# Editing an antibody Fv against a Prevotellaceae DUF3791 protein

One aspartate stood out in this site: in the starting model, its side chain took a salt bridge from the antibody's heavy chain and a hydrogen bond from the light chain. It belonged to the target, a DUF3791 domain-containing protein from Prevotellaceae, whose mostly helical site mixed acidic and hydrophobic residues. Every structure and binding effect described here was computed, not measured.

Target sequence: MDLTHNIIEYVNCCVGAFANRFKLTLAQSYAYLRRFKGIDFLIDCYAAEHTLSIEDVVEDIMLLCQKNGGRVGC

Starting Fv: VH: EVQLVQSGAEVKKPGESLKISCKGSGYSSTSYSDGWVRQMPGKGLEWMGIIIPDPGIVRYSPSFQGQVTISADKSITTAYLQWSSLKASDTAMYYCARTELMGLFEYWGQGTLVTVSS VL: DIVMTQTPLSSPVTLGQPASISCRSSQSLVNFFGYSALSWLQQRPGQPPRLLIYDASNRASGVPDRFSGSGAGTDFTLKISRVEAEDVGVYYCMQGVQYPFTFGGGTKVEIK

Predicted complex (target, then binder):
């Protein structure tokens, strides 16, 4: 299994789902998630997060970004 | 090679507080999550919640939300489960379980028996 | 919450014979990658649970190849091809696709 390929697809899907959930463009979603450590979280915690439904992952990254100063979902 | 070592058995009275621990040792990923699982005497397994220590995201099962506090100190690879006021119904075995690279809850602690009685 | 239903509740087997345990979920366990987030755990008497199978069919490290998992979506099976004495215990399925994570009720495997 190509783990790097799977992680890239996973991150892209999560960025899109976050954008949809919070009514952001893809560019806004990516910039926000990168700024507040959401992208890093998805990569670093792939093993724990990749089993979850996308809805639960989006909630986790929302909470993660809020702890790092983000305001989306507040 | 990851080993999870839990704090020892506890005998408590209703109304007392308690904090039990789960410390990881051996080679470990820097990214992991720890879950807490309750097993009442003679019963099955119940998921209580999970913590991802960096940056400390906690999710609780609705049955345990507000009943316990899950926390961690990543610098010593330790997770905690805490009650502010124990009840007799809290008598159970409590397991921690860690997820790193392979699959959900790939490592398990030995359990901490908590006995709460008058 | 996703309800996990295991059958049978008890599985007495003759040493050296196969055992088969069923787990059914109330909702699909398929995650983003198309894998089913279903784990099988073994709890030997007096011991903590141990991961046997993850993602429905992958054996955890150190698990003998007599254990195999199959199924997808909502219907899953754990098989032990030749039951040995050390396989006595309670087996649980668990879903990891949706919070709260939930377990099946357990299946006790014992030697008759």
């Amino acid at each position: 299994m190509d783990l790097t390929h799977n992680i890239i697809e996973y991150v892209n899907c999560c960025v899109g789902a976050f954008a949809n959930r919070f009514k952001l463009t893809l560019a806004q979603s990516y910039a926000y998630l990168r700024r507040f450590k959401g992208i890093d979280f998805l990569i670093d915690c792939y093993a724990a997060e990749h089993t979850l439904s996308i809805e639960d992952v989006v909630e986790d990254i929302m909470l993660l970004c809020q702890k790092n100063g983000g305001r989306v979902g507040c | 090679e990851v080993q999870l070592v839990q704090s020892g058995a506890e005998v408590k009275k209703p109304g007392e507080s308690l904090k039990i621990s789960c410390k990881g040792s051996g080679y470990s990923s820097t990214s992991y999550s720890d879950g807490w699982v309750r097993q009442m005497p003679g019963k099955g397994l119940e998921w209580m919640g999970i913590i991802i220590p960096d940056p400390g995201i906690v999710r609780y099962s609705p049955s345990f939300q507000g009943q316990v506090t899950i926390s961690a100190d990543k610098s010593i690879t330790t997770a905690y489960l805490q009650w502010s006021s124990l009840k007799a119904s809290d008598t159970a075995m409590y397991y921690c379980a860690r997820t790193e690279l392979m699959g959900l809850f790939e490592y398990w602690g030995q359990g901490t028996l908590v006995t709460v009685s008058s | 919450d996703i309800v996990m239903t295991q059958t049978p509740l008890s599985s007495p087997v003759t040493l050296g014979q196969p055992a088969s345990i069923s787990c059914r979920s109330s909702q699909s366990l398929v995650n983003f990658f198309g894998y089913s987030a279903l784990s099988w755990l073994q709890q030997r008497p007096g011991q903590p649970p141990r991961l046997l199978i993850y993602d429905a069919s992958n054996r955890a490290s150190g698990v003998p190849d007599r254990f195999s998992g199959s199924g997808a979506g909502t219907d899953f099976t754990l098989k032990i091809s030749r039951v040995e004495a050390e396989d006595v215990g309670v087996y649980y399925c668990m879903q990891g696709v949706q919070y709260p994570f939930t377990f099946g009720g357990g299946t006790k495997v014992e030697i008759k």

Numbering runs sequentially along each chain rather than following an antibody scheme. Antibody residues are marked heavy or light, and all others, such as that aspartate, Asp60, are the target's. Each design was built on the best so far, called the working design.

## Design 1: heavy S31N

Heavy Ser31 in CDR-H1 lay against Asp44 and hydrogen-bonded to its backbone. With asparagine there, the design scored about the same, and the edit was not kept.

Heavy Asn31 made both of those contacts too, suggesting that either small polar side chain could do the job.

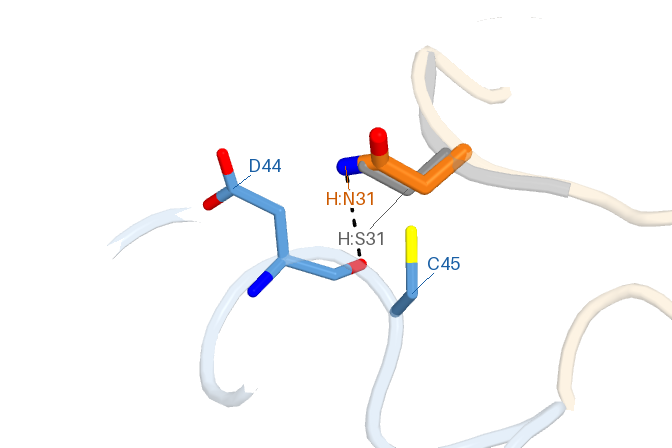
Heavy S31N near Asp44 and Cys45, with the old side chain in gray, the new one in orange and target residues in blue. Here and below, any dashes link polar atoms that lie close in one sampled model; a bond that most other predictions lack is treated as absent in the text.

## Design 2: heavy R59Y and light Q98N

Heavy Arg59 in CDR-H2 formed the salt bridge to Asp60, touched Glu59 and hydrogen-bonded to the Asp56 backbone. Light Gln98 in CDR-L3 only grazed Leu52 and Asp56. Predicted binding was far weaker with the two edits, and both were dropped.

The model could not place this variant reliably. Removing a positive charge from an acidic patch was the likeliest cause, although neither edit was tested alone.

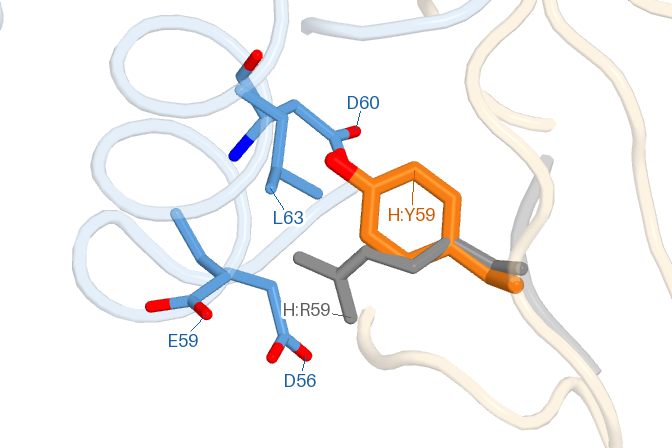
Heavy R59Y, overlaid on the earlier design's pose, beside Asp56, Glu59, Asp60 and Leu63.

## Design 3: light Y99N

Light Tyr99 in CDR-L3 rested on Leu52, Asp56 and Asp60, hydrogen-bonding to Asp60 through its side chain and to Asp56 through its backbone. The asparagine version ranked far lower and was discarded.

No dependable binding pose emerged. Asparagine was probably too short to span the distance to Asp60 or cover the surface that the ring had occupied.

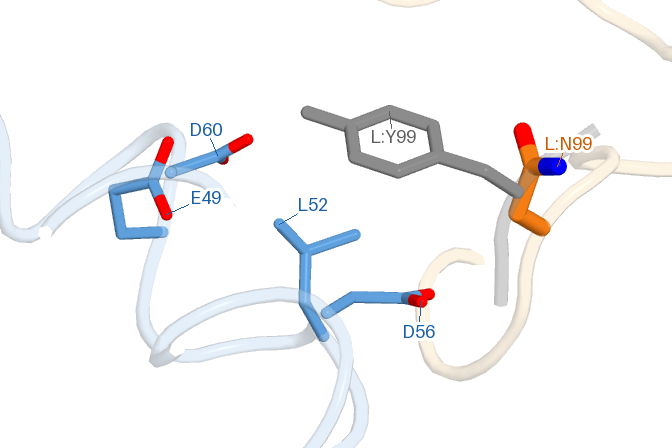
Light Y99N with Glu49, Leu52, Asp56 and Asp60.

## Design 4: heavy P55Q and light F33N

Heavy Pro55 in CDR-H2 touched Leu64, while light Phe33 in CDR-L1 nestled among Asn6, Tyr10, Tyr46 and His50. Making both polar gave a variant that scored below the working design, which stayed as it was.

Its pose was too uncertain to yield contacts. A small amide would be a poor substitute for a ring in such aromatic surroundings, but losing the proline may also have mattered.

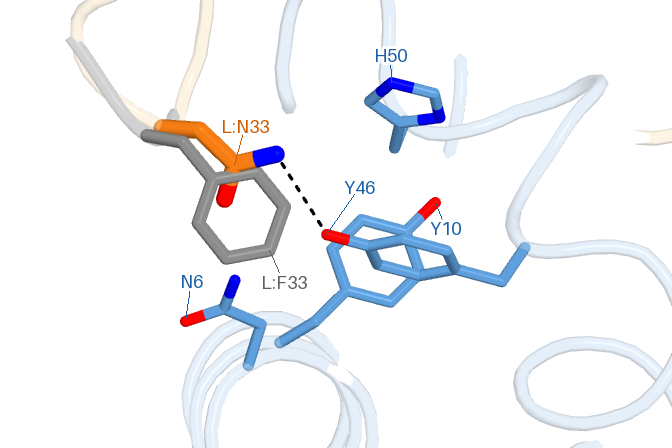
Light F33N among Asn6, Tyr10, Tyr46 and His50.

## Design 5: light V97F

Light Val97 in CDR-L3 sat against Ser53 in a target loop, their backbones joined by a hydrogen bond. Phenylalanine made predicted binding stronger, and this became the working design.

Light Phe97 preserved those contacts and also reached Leu52, while heavy Ile57 picked up Leu63. The larger side chain probably buried more of the loop's hydrophobic surface without disturbing the backbone pairing.

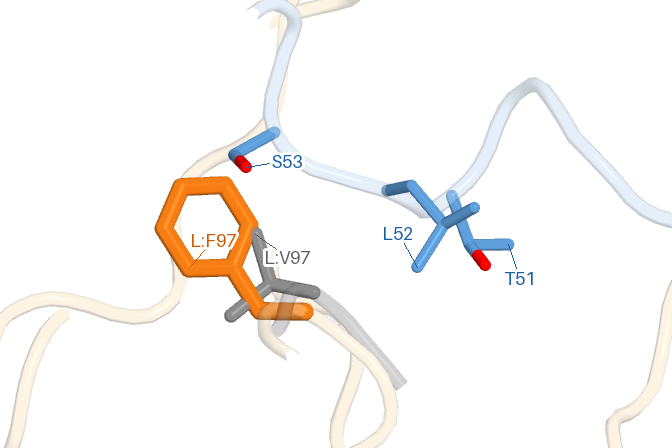
Light V97F beside Thr51, Leu52 and Ser53.

## Design 6: heavy L101E and light Y99R

Heavy Leu101 in CDR-H3 had only a glancing contact with Ala47. Light Tyr99 still engaged Leu52, Asp56 and Asp60. The pair of edits proved superior by the score, and both were carried forward.

Light Arg99 formed salt bridges with Asp56 and Asp60, and heavy Glu101 settled against His50. Heavy Arg59 gained a salt bridge to Glu59, though heavy Ile52 lost touch with Phe41. Arginine plausibly supplied the reach that asparagine had lacked, plus a complementary charge, but its share of the gain could not be separated from the glutamate's.

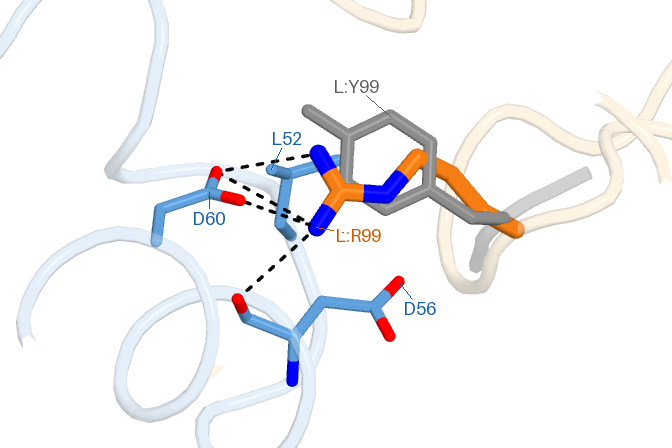
Light Y99R with Leu52, Asp56 and Asp60.

## Design 7: light G96A and light F97P

Light Gly96 in CDR-L3 brushed Thr51 and Leu52, and neighboring light Phe97 covered Leu52 and Ser53. This design scored far below the working design and was set aside.

Light Pro97 retained the backbone hydrogen bond to Ser53 but lost the packing, and light Ala96 added no contact. Heavy Glu101 also left His50, and heavy Met102 lost a backbone hydrogen bond to Ala48. Besides removing the ring, the edits may have constrained CDR-L3 enough to shift its neighbors.

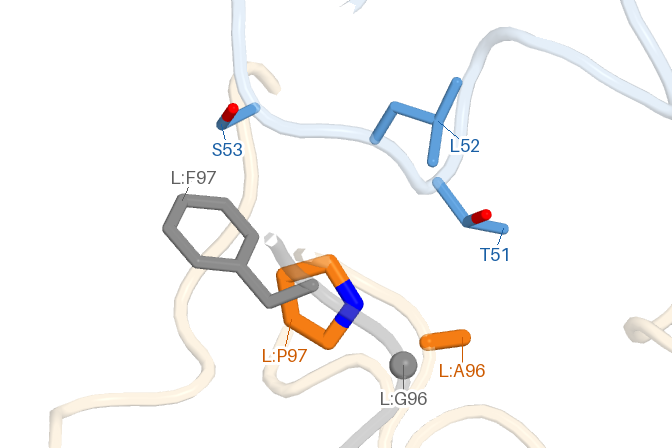
Light F97P and light G96A alongside Thr51, Leu52 and Ser53.

## Design 8: light N31H and light F32V

In CDR-L1, light Asn31 touched Thr51, and light Phe32 lay across Glu9, Tyr10 and Cys13 on a helix. After these edits, predicted binding was much weaker, so neither was retained.

Light His31 still met Thr51, but light Val32 merely skimmed Cys13 and His50. The CDR-H3 contacts with His50 and Ala48 disappeared as well. Valine seemed too small to cover the helix face, though the histidine could have shared the blame.

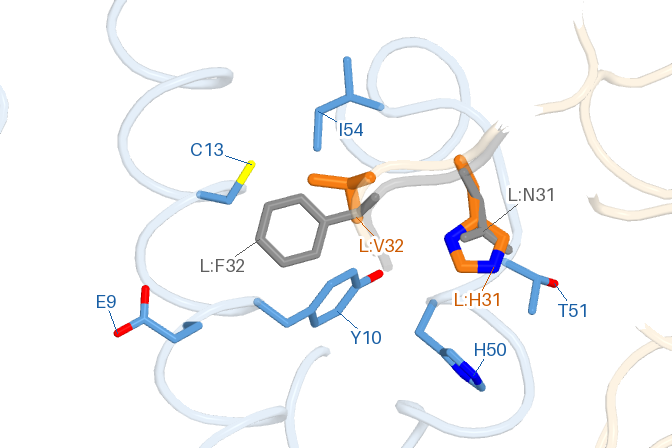
Light F32V and light N31H near Glu9, Tyr10, Cys13, His50 and Thr51.

## Design 9: heavy I57F and heavy M102T

Heavy Ile57 in CDR-H2 contacted Phe41 and Asp60. Heavy Met102 in CDR-H3 leaned on Leu52 and paired backbones with Ala48. The edited Fv ranked higher and took over as the working design.

Heavy Phe57 held the old contacts and extended to Leu64, which heavy Pro55 gave up, while heavy Ile52 now met Phe41 and Cys45. Heavy Thr102 had no consistent partner, and heavy Glu101 came away from His50. Fuller hydrophobic packing around Phe41 may have outweighed the CDR-H3 losses, although an indirect benefit from threonine remained possible.

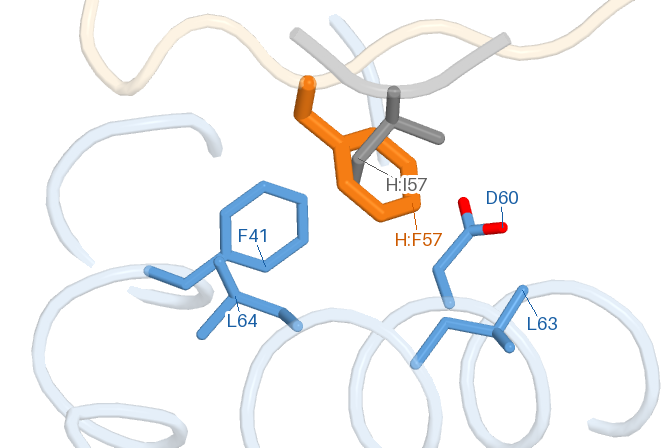
Heavy I57F with Phe41, Asp60, Leu63 and Leu64.

## Design 10: heavy S31N and light F97N

Heavy Ser31 was hydrogen-bonded to the Asp44 backbone, and light Phe97 lay over Leu52 and Ser53. Asparagine at both positions was inferior by the score and was not adopted.

Heavy Asn31 kept its hydrogen bond and added packing against Asp44, whereas light Asn97 had only the backbone link to Ser53. Since heavy S31N had been neutral in design 1, the missing ring was the more probable cause.

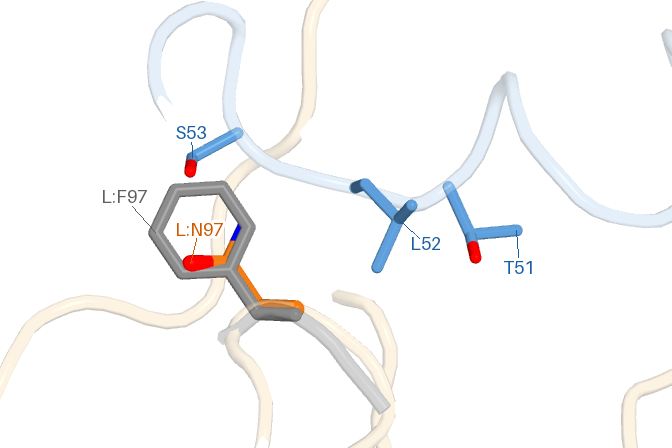
Light F97N next to Thr51, Leu52 and Ser53.

## Design 11: heavy E100G

Heavy Glu100 in CDR-H3 scarcely reached Ala47. Removing its side chain left predicted binding essentially unchanged, and the working design kept its glutamate.

Heavy Gly100 made no lasting contact. Heavy Phe57 lost Leu64 and light Phe32 lost Ile54, with no evident net cost. The glutamate apparently contributed little to the interface.

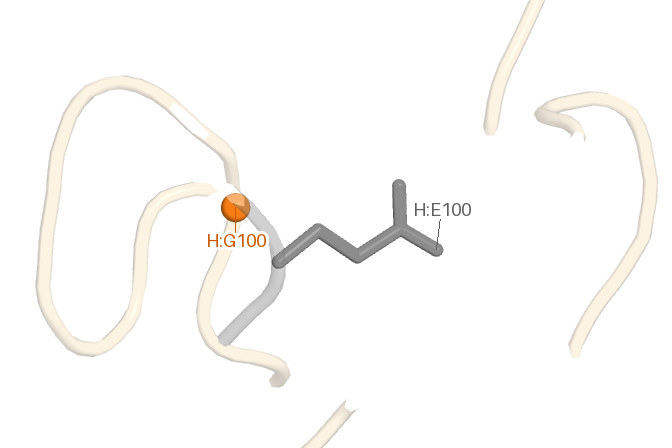
Heavy E100G, with no target residue close enough to draw.

## Design 12: heavy D54G

Heavy Asp54 in CDR-H2 made only marginal contact with Cys45. The glycine variant ranked about level with the working design and was not taken forward.

Heavy Gly54 did not engage the target steadily, but adjacent heavy Pro55 gained contact with Cys45 and a hydrogen bond from its backbone to Lys67. The loop seemed able to adjust here with little overall effect.

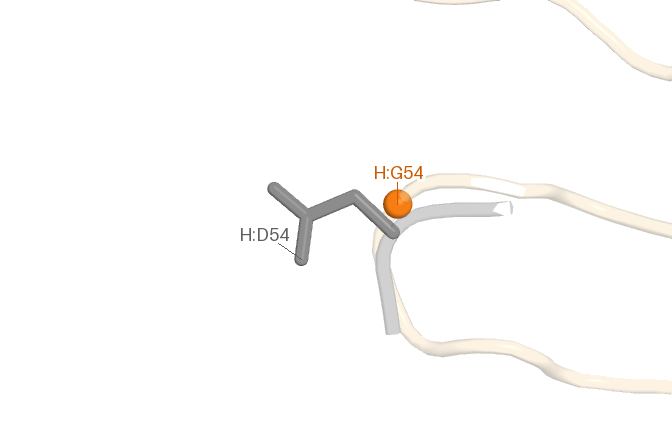
Heavy D54G, with no target residue within drawing range.

## Design 13: light G96R and light F97Y

Light Gly96 lay just within reach of Thr51 and Leu52, while light Phe97 held Leu52 and Ser53. With arginine and tyrosine in their places, the design ranked lower, and both edits were dropped.

Light Tyr97 reproduced the phenylalanine's contacts, and light Arg96 added hydrogen bonds to Thr51 and the Ala48 backbone. The contacts therefore did not explain the result. Fitting a bulky, charged residue into a glycine's space may have carried a hidden cost.

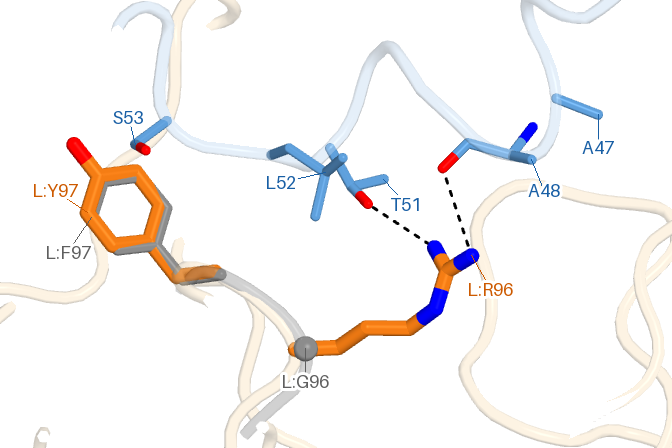
Light F97Y and light G96R near Ala48, Thr51, Leu52 and Ser53.

## Design 14: heavy I52R and heavy F57Y

In CDR-H2, heavy Ile52 rested on Phe41 and Cys45, and heavy Phe57 on Phe41, Asp60 and Leu64. The more polar pair scored on a par with the working design, which was left in place.

Heavy Arg52 moved to Ala48, and heavy Tyr57 kept Phe41 while hydrogen-bonding to Glu49. CDR-H3 regained His50 and Ala48, but heavy Ser31 lost its bond to Asp44. The new interactions presumably offset those surrendered.

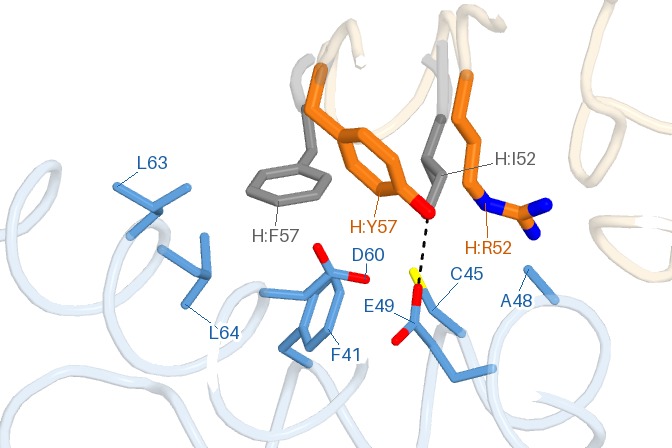
Heavy F57Y and heavy I52R with Phe41, Cys45, Ala48, Glu49, Asp60 and Leu64.

## Design 15: heavy D54S and heavy G56D

Heavy Asp54 hovered at the edge of Cys45, and heavy Gly56, also in CDR-H2, hydrogen-bonded through its backbone to Lys67. Together the edits scored above the working design, and both were kept.

Heavy Ser54 and heavy Asp56 made the same contacts as their predecessors, leaving the gain unexplained. Moving the negative charge toward Lys67 might have helped electrostatically, but no salt bridge appeared.

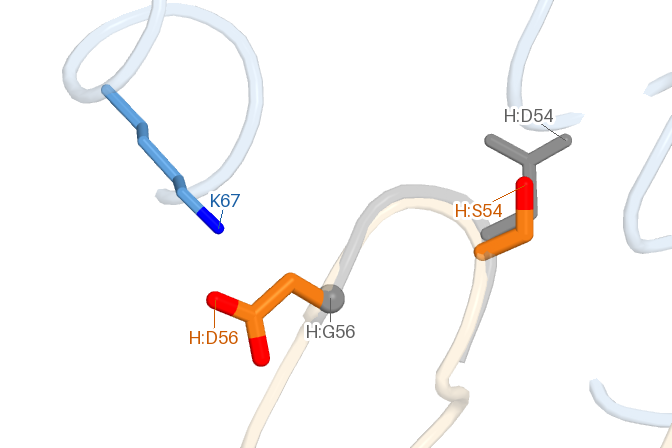
Heavy G56D and heavy D54S beside Lys67.

## Design 16: heavy S31K

Heavy Ser31 still made its hydrogen bond to the Asp44 backbone. Lysine brought no appreciable change in predicted binding, so serine stayed.

Heavy Lys31 exchanged that bond for packing and a salt bridge with Asp44. The trade appeared even, perhaps because a charge pair near solvent gains little over being hydrated.

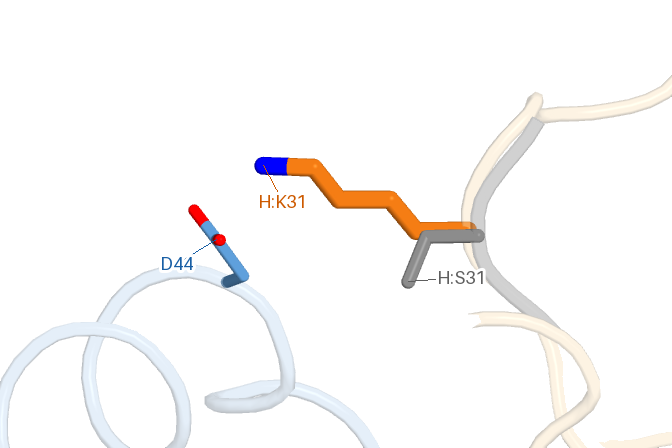
Heavy S31K next to Asp44.

## The resulting Fv

Design 15 was the best overall, ranking far higher than the start and having a confidently predicted interface. It carried heavy D54S, G56D, I57F, L101E and M102T, together with light V97F and Y99R.

Final Fv: VH: EVQLVQSGAEVKKPGESLKISCKGSGYSSTSYSDGWVRQMPGKGLEWMGIIIPSPDFVRYSPSFQGQVTISADKSITTAYLQWSSLKASDTAMYYCARTEETGLFEYWGQGTLVTVSS VL: DIVMTQTPLSSPVTLGQPASISCRSSQSLVNFFGYSALSWLQQRPGQPPRLLIYDASNRASGVPDRFSGSGAGTDFTLKISRVEAEDVGVYYCMQGFQRPFTFGGGTKVEIK

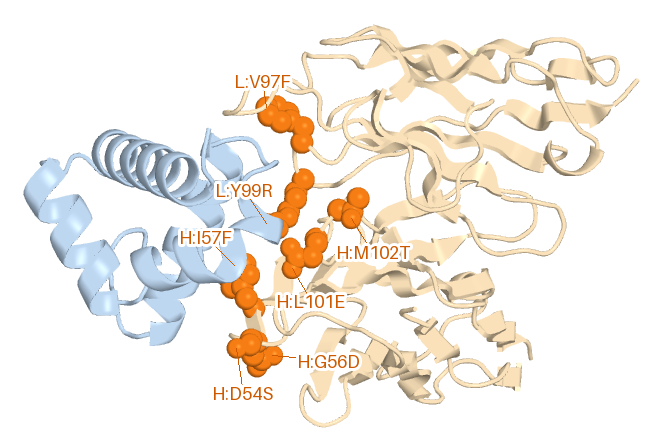
The whole final complex, with the target in pale blue, the Fv in pale orange and side chains that differ from the start as orange spheres.

## What this target wanted from a binder

The predictions favored long, positively charged side chains around Asp60. In the final model, heavy Arg59 and light Arg99 both formed salt bridges with it, and light Arg99 also paired with Glu49.

Around that center, they favored aromatic packing: light Phe32 against Tyr10 and Cys13, light Phe33 among Tyr10, Tyr46 and His50, and heavy Phe57 over Phe41, Leu63 and Leu64. Light Phe97, the only improvement isolated as a single edit, paired backbones with Ser53 and shared Leu52 with the unedited light Phe101.

Heavy positions 31, 54 and 100 tolerated the substitutions tried, and heavy 52 and 57 accepted arginine and tyrosine together. Heavy Ser54 with heavy Asp56 was preferred as a pair.

The predictions argued against a short side chain at light 99. On the less certain evidence of paired edits, they also disfavored replacing heavy Arg59 or light Gly96, and swapping the rings at light 32, 33 or 97 for smaller residues.